# Interface mutations in an antibody Fv designed against a DUF5678 protein

The target was a bacterial DUF5678 domain-containing protein.

Target sequence: MYKTKFSNDEYFRKNFTELVNKYGGLWIAIAGGKKVMVGPKHMLSEMFKKARKKFPGDTPLISPIPKKEEIQCIL

Starting Fv, numbered sequentially along each chain: VH: EVQLVESGGGLVQPGRSLRLSCAASGFTLSSLSMHWVRQVPGKGLEWVSGITRGGFLAGYVKSVKGRFTISRDNAKNSLYLQMNSLRAEDTALYYCVKIFLDPETLRPFGSWGQGTLVTVSS VL: DIQMTQSPSTLSASVGDRVTITCRASQSVSYGLAWYQQKPGKAPKFLIYKDGSLQRGTPSRFSGSGDGTEFSLTISSLQPDDFATYYCLESGFVSLTFGQGTKVEIK

This is the structural model for those sequences.
């Protein structure tokens, strides 16, 4: 079982503020409850493949990381 | 393919509440977000509310903030909109929209339900 | 907030015409600006990405172009099935932004 005490969605939720501050405007691949790779949109295929290879029993979470200004007026 | 079916619409008086539901099926794609979008007949589309895949962040158009609450139940593949203190201007066809990542192109793709009608009238 | 300005609001055309619909964003779009087609009594349906990437089943007479803040949808030879309302849509992280729509009517 490749799941940790944090699911992929829980990792993203718990680390969201830090990810926005550090990596706003990029994308993240999360698997095994951990950050596998952060990168620009054109790297998504590589990021997905890396997450699948590192955690083959898990379905990776792929998500954009918004810039702070993109979410500030909605919150 | 992705299928979305809305329900819970109806005719209600101003000040009353309704709860809309959206049942999602056929999903094999990575989910990004889900939304409620409304349309007054003969008029354009208006985004009402959205929620992240994990349910931890939600947004609302200004006119419904404080009155409407979006939620999702991932175990049931369902999206909800609790609409309180309804007003005549909330009358519209309400669509469920799911944004997901196409596994081949890795580009966002939106799928729409057929809508559920909400009529708020005395 | 990104605001989307779509023009024209209504476009009268004949079968076989070349038509162009424009959409302007108040700031650069970064995720997934796309075009949707809506026929009366039906939900909007995905048509084409801003860069011309087509969904399977979208006729080749539809093309999309633009970058930054200016985007166009072109129908090279209008067909009877193309009389509909078209919307540009930008997907944000937790919100959606629509153009006002363009109704394409028979002349």
């Amino acid at each position: 079982m490749y799941k940790t005490k944090f699911s992929n969605d829980e990792y993203f939720r718990k680390n969201f503020t830090e990810l926005v501050n550090k990596y706003g405007g990029l994308w993240i691949a999360i698997a095994g409850g951990k950050k596998v790779m952060v990168g620009p949109k054109h790297m998504l295929s590589e990021m997905f493949k890396k997450a699948r290879k590192k955690f083959p029993g898990d379905t990776p979470l792929i998500s954009p990381i918004p810039k702070k200004e993109e979410i500030q007026c909605i919150l | 393919e992705v299928q979305l079916v809305e329900s819970g619409g109806g005719l209600v008086q101003p000040g009353r509440s309704l709860r809309l539901s959206c049942a999602a099926s056929g999903f094999t794609l990575s989910s990004l977000s889900m939304h409620w979008v409304r349309q007054v007949p003969g008029k354009g589309l208006e985004w009402v509310s959205g929620i992240t895949r994990g349910g931890f962040l939600a947004g609302y158009v200004k006119s419904v903030k404080g009155r409407f609450t979006i939620s999702r139940d991932n175990a049931k593949n369902s999206l909800y909109l609790q609409m309180n203190s309804l007003r005549a201007e909330d009358t519209a066809l309400y669509y469920c929209v799911k944004i997901f990542l196409d596994p081949e192109t890795l580009r966002p793709f939106g799928s729409w339900g057929q809508g559920t009608l909400v009529t708020v009238s005395s | 907030d990104i605001q989307m300005t779509q023009s024209p609001s209504t476009l009268s055309a004949s079968v076989g015409d070349r038509v162009t619909i424009t959409c302007r964003a108040s700031q650069s779009v970064s995720y997934g600006l796309a075009w949707y087609q809506q026929k009366p009594g039906k939900a909007p349906k995905f048509l084409i990405y801003k860069d011309g990437s087509l969904q399977r089943g979208t006729p080749s007479r539809f093309s999309g172009s633009g970058d930054g803040t200016e985007f166009s949808l072109t129908i090279s030879s209008l067909q009877p099935d193309d009389f509909a309302t078209y919307y540009c849509l930008e997907s944000g992280f937790v919100s959606l932004t629509f153009g006002q729509g363009t109704k394409v009517e028979i002349k």

All structures and binding effects were predicted rather than measured, and they may be mistaken.

## Step 1. Heavy-chain F56A and light-chain F93L

The variant with heavy-chain F56A and light-chain F93L had a predicted affinity far below that of the running best, the starting design. In CDR-H2, F56 had rested on the target's helical F12, R13 and F16, while F93 in CDR-L3 had bridged F12 and F16 to P64 and P66. The variant could not be placed reliably, perhaps because two rings were removed from one aromatic cluster.

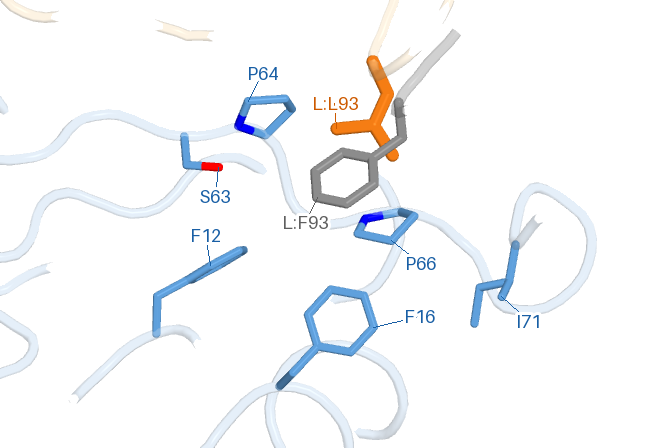
Light-chain F93L near target F12, F16, P64 and P66, with the old side chain gray, the new one orange and target residues blue. Each close-up shows one of several predicted models, with close polar atoms joined by dashes; only those that persist from model to model count as bonds in the text.

## Step 2. Heavy-chain L101N and light-chain F93Y

The computed affinity conferred by heavy-chain L101N and light-chain F93Y trailed far behind that of the running best. In CDR-H3, L101 had lain against target W27 and I62, whereas asparagine only grazed I62. Y93 kept target F16, P64 and P66 but lost F12. Added polarity at two nonpolar sites plausibly outweighed a new hydrogen bond from light-chain S30 to target E70.

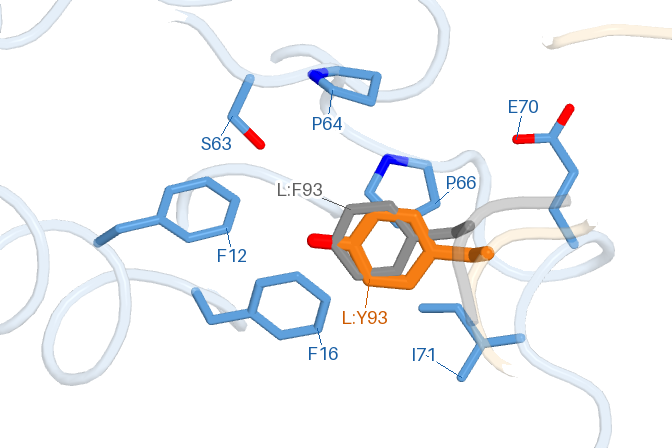
Light-chain F93Y among target F12, F16, P64 and P66.

## Step 3. Heavy-chain L57P and L101Y

The predicted verdict on heavy-chain L57P with L101Y was greatly reduced binding. The leucines had covered target F16 and L75, and W27 and I62, respectively, and no dependable pose emerged without them. Proline may have distorted CDR-H2, or tyrosine may have fitted poorly.

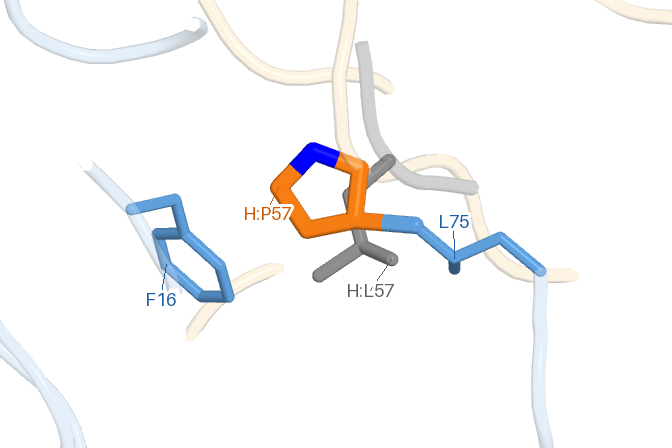
Heavy-chain L57P beside target F16 and L75.

## Step 4. Heavy-chain G54V and L106F

Heavy-chain G54V with L106F was annotated as affinity-neutral in the prediction. Valine reached target F12, where the CDR-H2 glycine had merely brushed D9. In CDR-H3, F106 kept the leucine's contacts with target L44 and S45 and added F48 and I62. These gains did not explain the level result, and the pair was not retained.

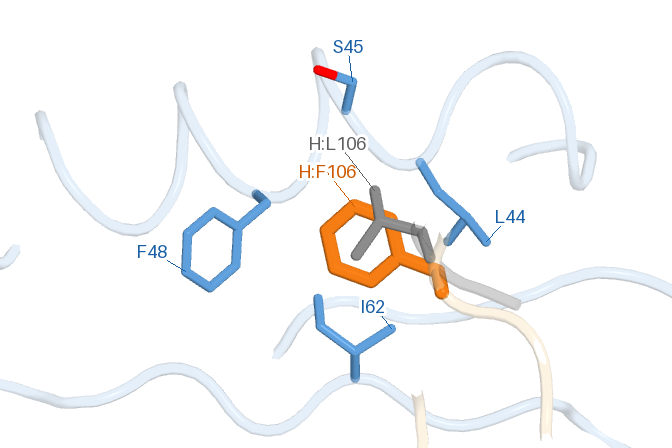
Heavy-chain L106F with target L44, S45, F48 and I62.

## Step 5. Light-chain V29Y

The light-chain V29Y variant's predicted affinity rose above that of the running best. The CDR-L1 valine had made no lasting contact, but tyrosine lay against target E70. Its longer reach apparently added useful surface, although light-chain Y31 lost a backbone hydrogen bond to target K41. This variant became the running best.

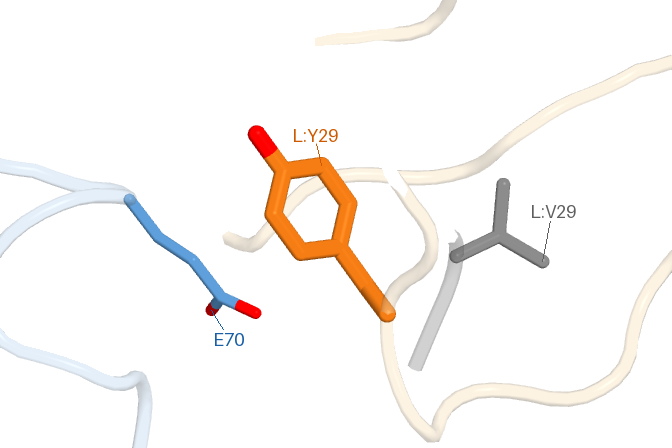
Light-chain V29Y beside target E70, with the old binder superimposed on the new pose.

## Step 6. Heavy-chain F56N

The modelled affinity conferred by heavy-chain F56N fell far short of the running best. Phenylalanine had covered target F12, R13 and F16, and with asparagine no credible complex was obtained. This single mutation suggested that the helix face needed a large nonpolar partner, consistent with the result for alanine in step 1.

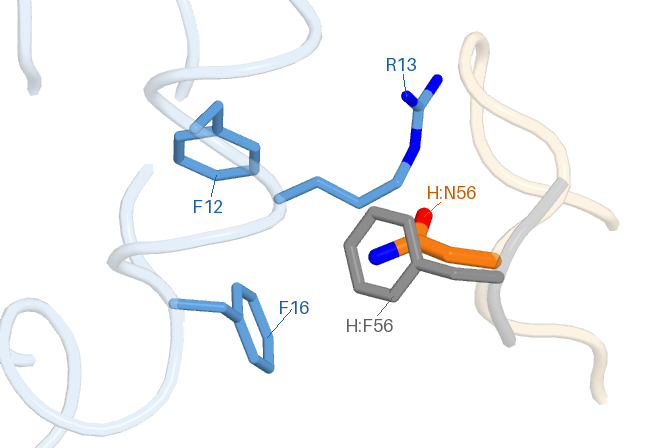
Heavy-chain F56N facing target F12, R13 and F16.

## Step 7. Heavy-chain F27I and light-chain V94F

For heavy-chain F27I with light-chain V94F, the computed verdict was reduced binding. Position 27 in CDR-H1 lost a marginal contact with target T59. In CDR-L3, F94 met target I74 just as valine had, gaining no new partner. The pose shifted, possibly through crowding or altered loop support.

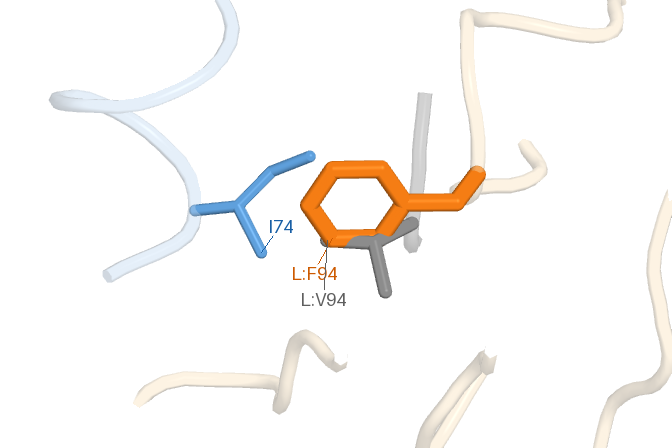
Light-chain V94F next to target I74.

## Step 8. Heavy-chain L29F and S30R

Heavy-chain L29F with S30R was predicted to be affinity-reducing. In CDR-H1, L29 had skimmed target F48, T59 and P60, and S30 had skimmed P60, L61 and I62. Neither larger replacement held a contact. Light-chain Y31 regained its backbone bond to target K41, but heavy-chain L101 left target I62, suggesting that the added bulk disturbed neighboring packing.

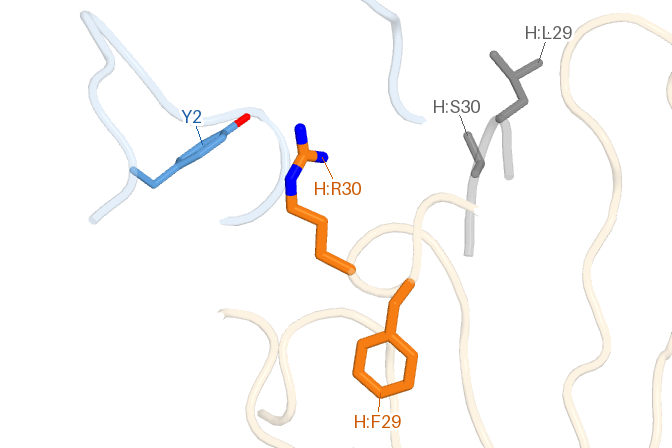
Heavy-chain S30R and L29F with target Y2, the old binder superimposed on the new pose.

## Step 9. Heavy-chain S30N and L106F

With heavy-chain S30N and L106F, predicted affinity climbed above the running best. Asparagine settled against target I62, which serine had only grazed. F106 spanned target L44, S45 and F48, whereas leucine in this background had reached only the last two. Both modest enlargements seemed to fill space at the interface, though their contributions were not separated. Both were carried forward.

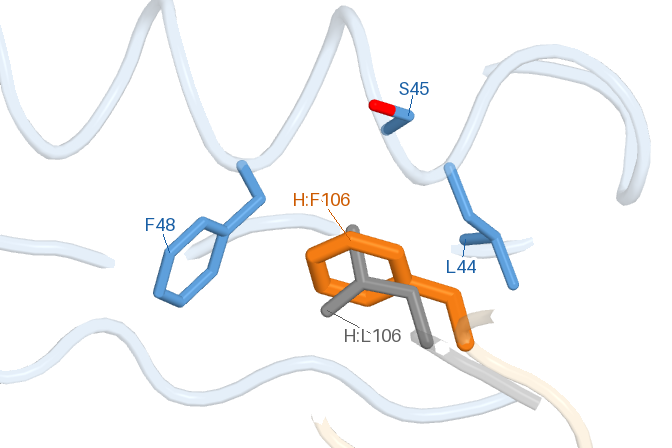
Heavy-chain L106F against target L44, S45 and F48.

## Step 10. Light-chain F93I

The affinity computed for light-chain F93I was far lower than that of the running best. Phenylalanine had contacted target F12, F16, P64, P66 and I71, while isoleucine kept only P66 and picked up I74. Hydrophobicity alone therefore seemed insufficient. A flat, unsubstituted ring probably fitted best between these phenylalanines and prolines, in keeping with the earlier leucine and tyrosine variants.

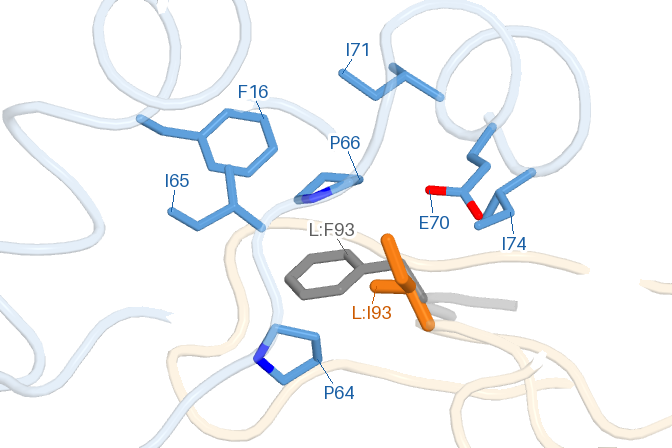
Light-chain F93I among target F16, P64, P66, I71 and I74.

## Step 11. Light-chain S28Y and Y31G

The predicted verdict on light-chain S28Y with Y31G was essentially unchanged binding. In CDR-L1, Y31 had contacted target W27 and P64 and hydrogen-bonded to E70. Glycine instead made a backbone hydrogen bond to target K41, which Y28 also brushed, where serine had been unengaged. Either these contacts compensated or Y31 mattered less than it appeared. The running best stood.

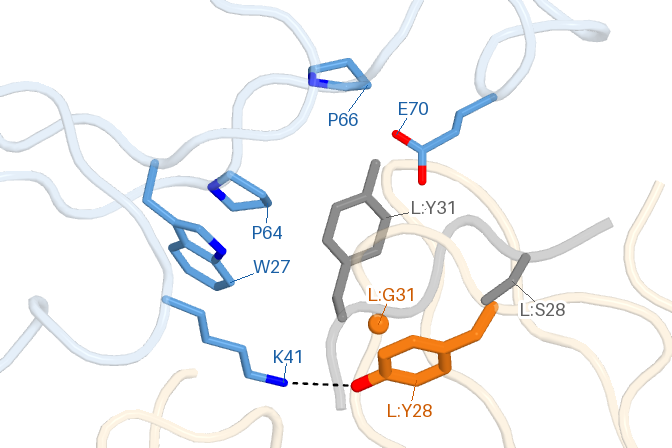
Light-chain Y31G and S28Y with target W27, K41, P64 and E70.

## Step 12. Heavy-chain L57F and F106L

Heavy-chain L57F with F106L was annotated as affinity-reducing in the model. F57 added target F12 to the leucine's F16 contact, and L106 retained target L44, S45 and F48. However, the pose moved, and heavy-chain F56 slid off target F12 and F16 toward D9. The new ring may have displaced its neighbor, although a cost from the smaller L106 could not be excluded.

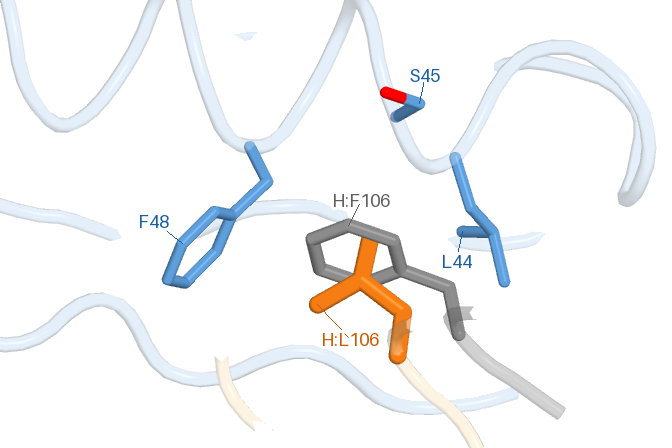
Heavy-chain F106L beside target L44, S45 and F48.

## Step 13. Heavy-chain L101Y

The heavy-chain L101Y variant's expected affinity sank below that of the running best. Tyrosine kept target I62 but lost the leucine's contact with W27. Heavy-chain N30 also parted from target I62, and light-chain Y31 from W27. As with asparagine, a polar group seemed ill suited to this hydrophobic strand surface.

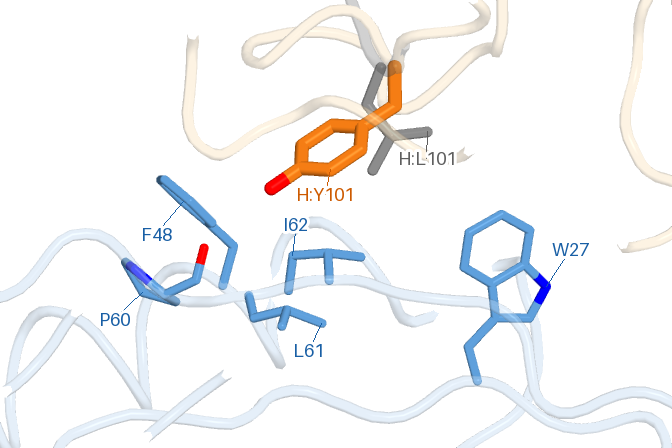
Heavy-chain L101Y near target W27, L61 and I62.

## Step 14. Heavy-chain L101F and light-chain Y29P

The predicted affinity conferred by heavy-chain L101F and light-chain Y29P roughly equalled that of the running best. F101 kept target W27 and exchanged I62 for P64, while P29 gave up target E70.

Elsewhere, heavy-chain F106 moved from target S45 and F48 to I62, heavy-chain L57 reached target I71, light-chain S30 hydrogen-bonded to target E70, and light-chain Y31 left target W27. Gains and losses may have cancelled, hinting that position 101 could accept a ring without a hydroxyl. Neither mutation was kept.

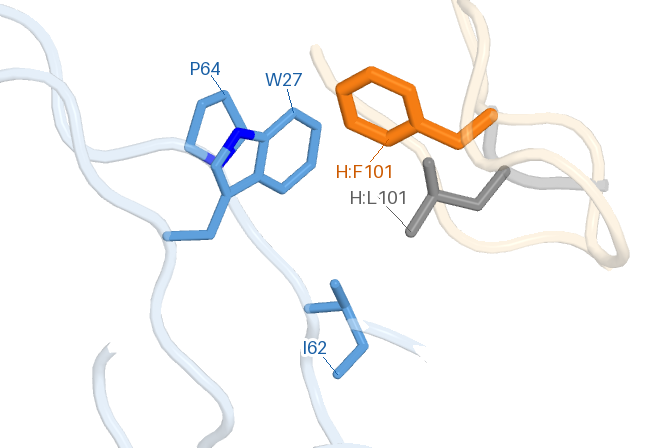
Heavy-chain L101F with target W27, I62 and P64.

## Step 15. Heavy-chain R53I and A58L

The modelled verdict on heavy-chain R53I with A58L was weaker binding. In CDR-H2, R53 had formed a salt bridge with target D9 and leaned on L61, and isoleucine did neither. L58 reached target L75, where alanine had only skimmed I74, but light-chain V94 lost target I74. The missing charge pair was a plausible cause, though it was not tested alone.

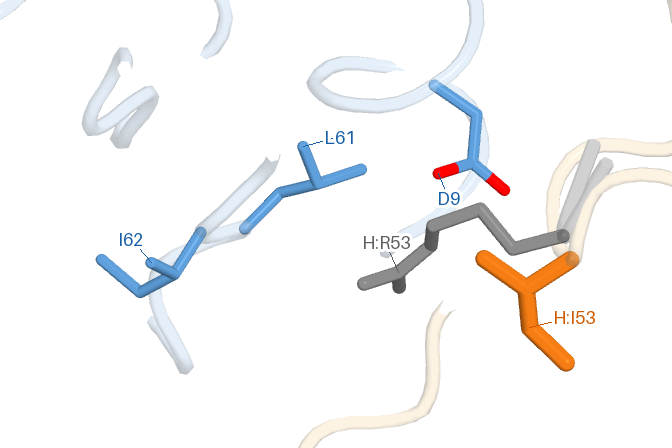
Heavy-chain R53I near target D9, L61 and I62.

## Step 16. Heavy-chain N30R and F106L

Heavy-chain N30R with F106L was computed to be affinity-reducing. Arginine met target F48 instead of the asparagine's partner I62, and L106 kept target L44 and S45 but lost F48. Both residues gained in step 9 had been replaced, and a long, charged side chain was probably a poor substitute for their nonpolar contacts.

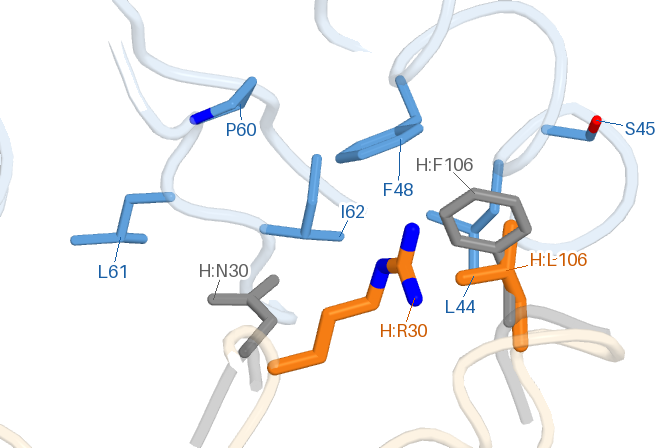
Heavy-chain F106L and N30R with target L44, S45, F48 and I62.

## Step 17. Heavy-chain L32Y and G59S

The variant carrying heavy-chain L32Y and G59S rose above the running best in predicted affinity. In CDR-H1, leucine had only grazed target I62, S63 and P64, whereas tyrosine lay against P64, a typical aromatic–proline pairing. In CDR-H2, serine reached target I74 from a previously unengaged position. Heavy-chain N30 gained a hydrogen bond to the target P60 backbone and heavy-chain F106 reached target I62, although light-chain Y31 left target W27. Closer packing at both sites may have contributed, and both mutations were retained.

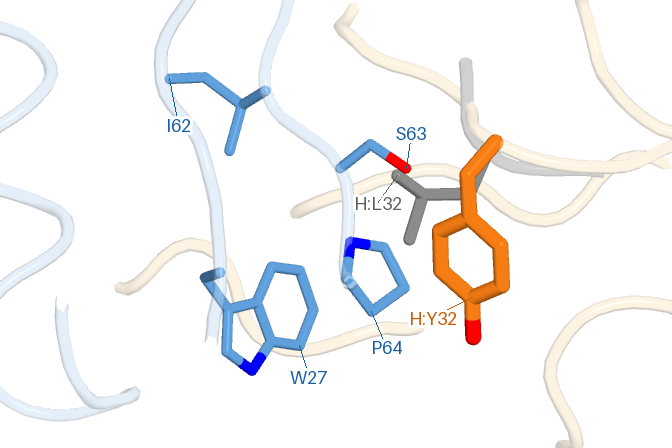
Heavy-chain L32Y beside target W27, I62, S63 and P64.

## The final design and the target's preferences

The best design overall came from step 17 and combined light-chain V29Y with heavy-chain S30N, L32Y, G59S and L106F. Its interface was modelled with confidence, and its predicted binding far surpassed that of the starting design.

Final Fv: VH: EVQLVESGGGLVQPGRSLRLSCAASGFTLNSYSMHWVRQVPGKGLEWVSGITRGGFLASYVKSVKGRFTISRDNAKNSLYLQMNSLRAEDTALYYCVKIFLDPETFRPFGSWGQGTLVTVSS VL: DIQMTQSPSTLSASVGDRVTITCRASQSYSYGLAWYQQKPGKAPKFLIYKDGSLQRGTPSRFSGSGDGTEFSLTISSLQPDDFATYYCLESGFVSLTFGQGTKVEIK

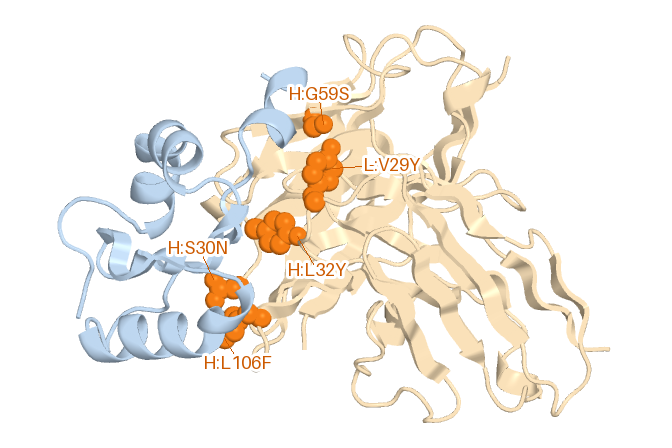
The final complex, with the target pale blue, the binder pale orange and side chains differing from the start as orange spheres.

Above all, the predictions favored phenylalanine at heavy-chain 56 and light-chain 93, which together enclosed target F12 and F16. They also favored a nonpolar residue such as leucine at heavy-chain 101 against target W27 and I62, and tyrosine at light-chain 29 beside target E70.

Evidence from paired mutations supported heavy-chain R53 opposite target D9, L57 on F16, F106 over L44, S45 and F48, and Y32 on P64. Compact polar residues appeared to suit the edges, with heavy-chain N30 hydrogen-bonding to the target backbone at P60 and I62, and S59 meeting target I74.

The predictions argued against replacing either central phenylalanine, placing polar groups at heavy-chain 101, or putting arginine at heavy-chain 30. Extra bulk at heavy-chain 57 or light-chain 94 was also suspect, since both variants shifted the pose. The favored binder extended into nearby unused surface while leaving the aromatic core intact.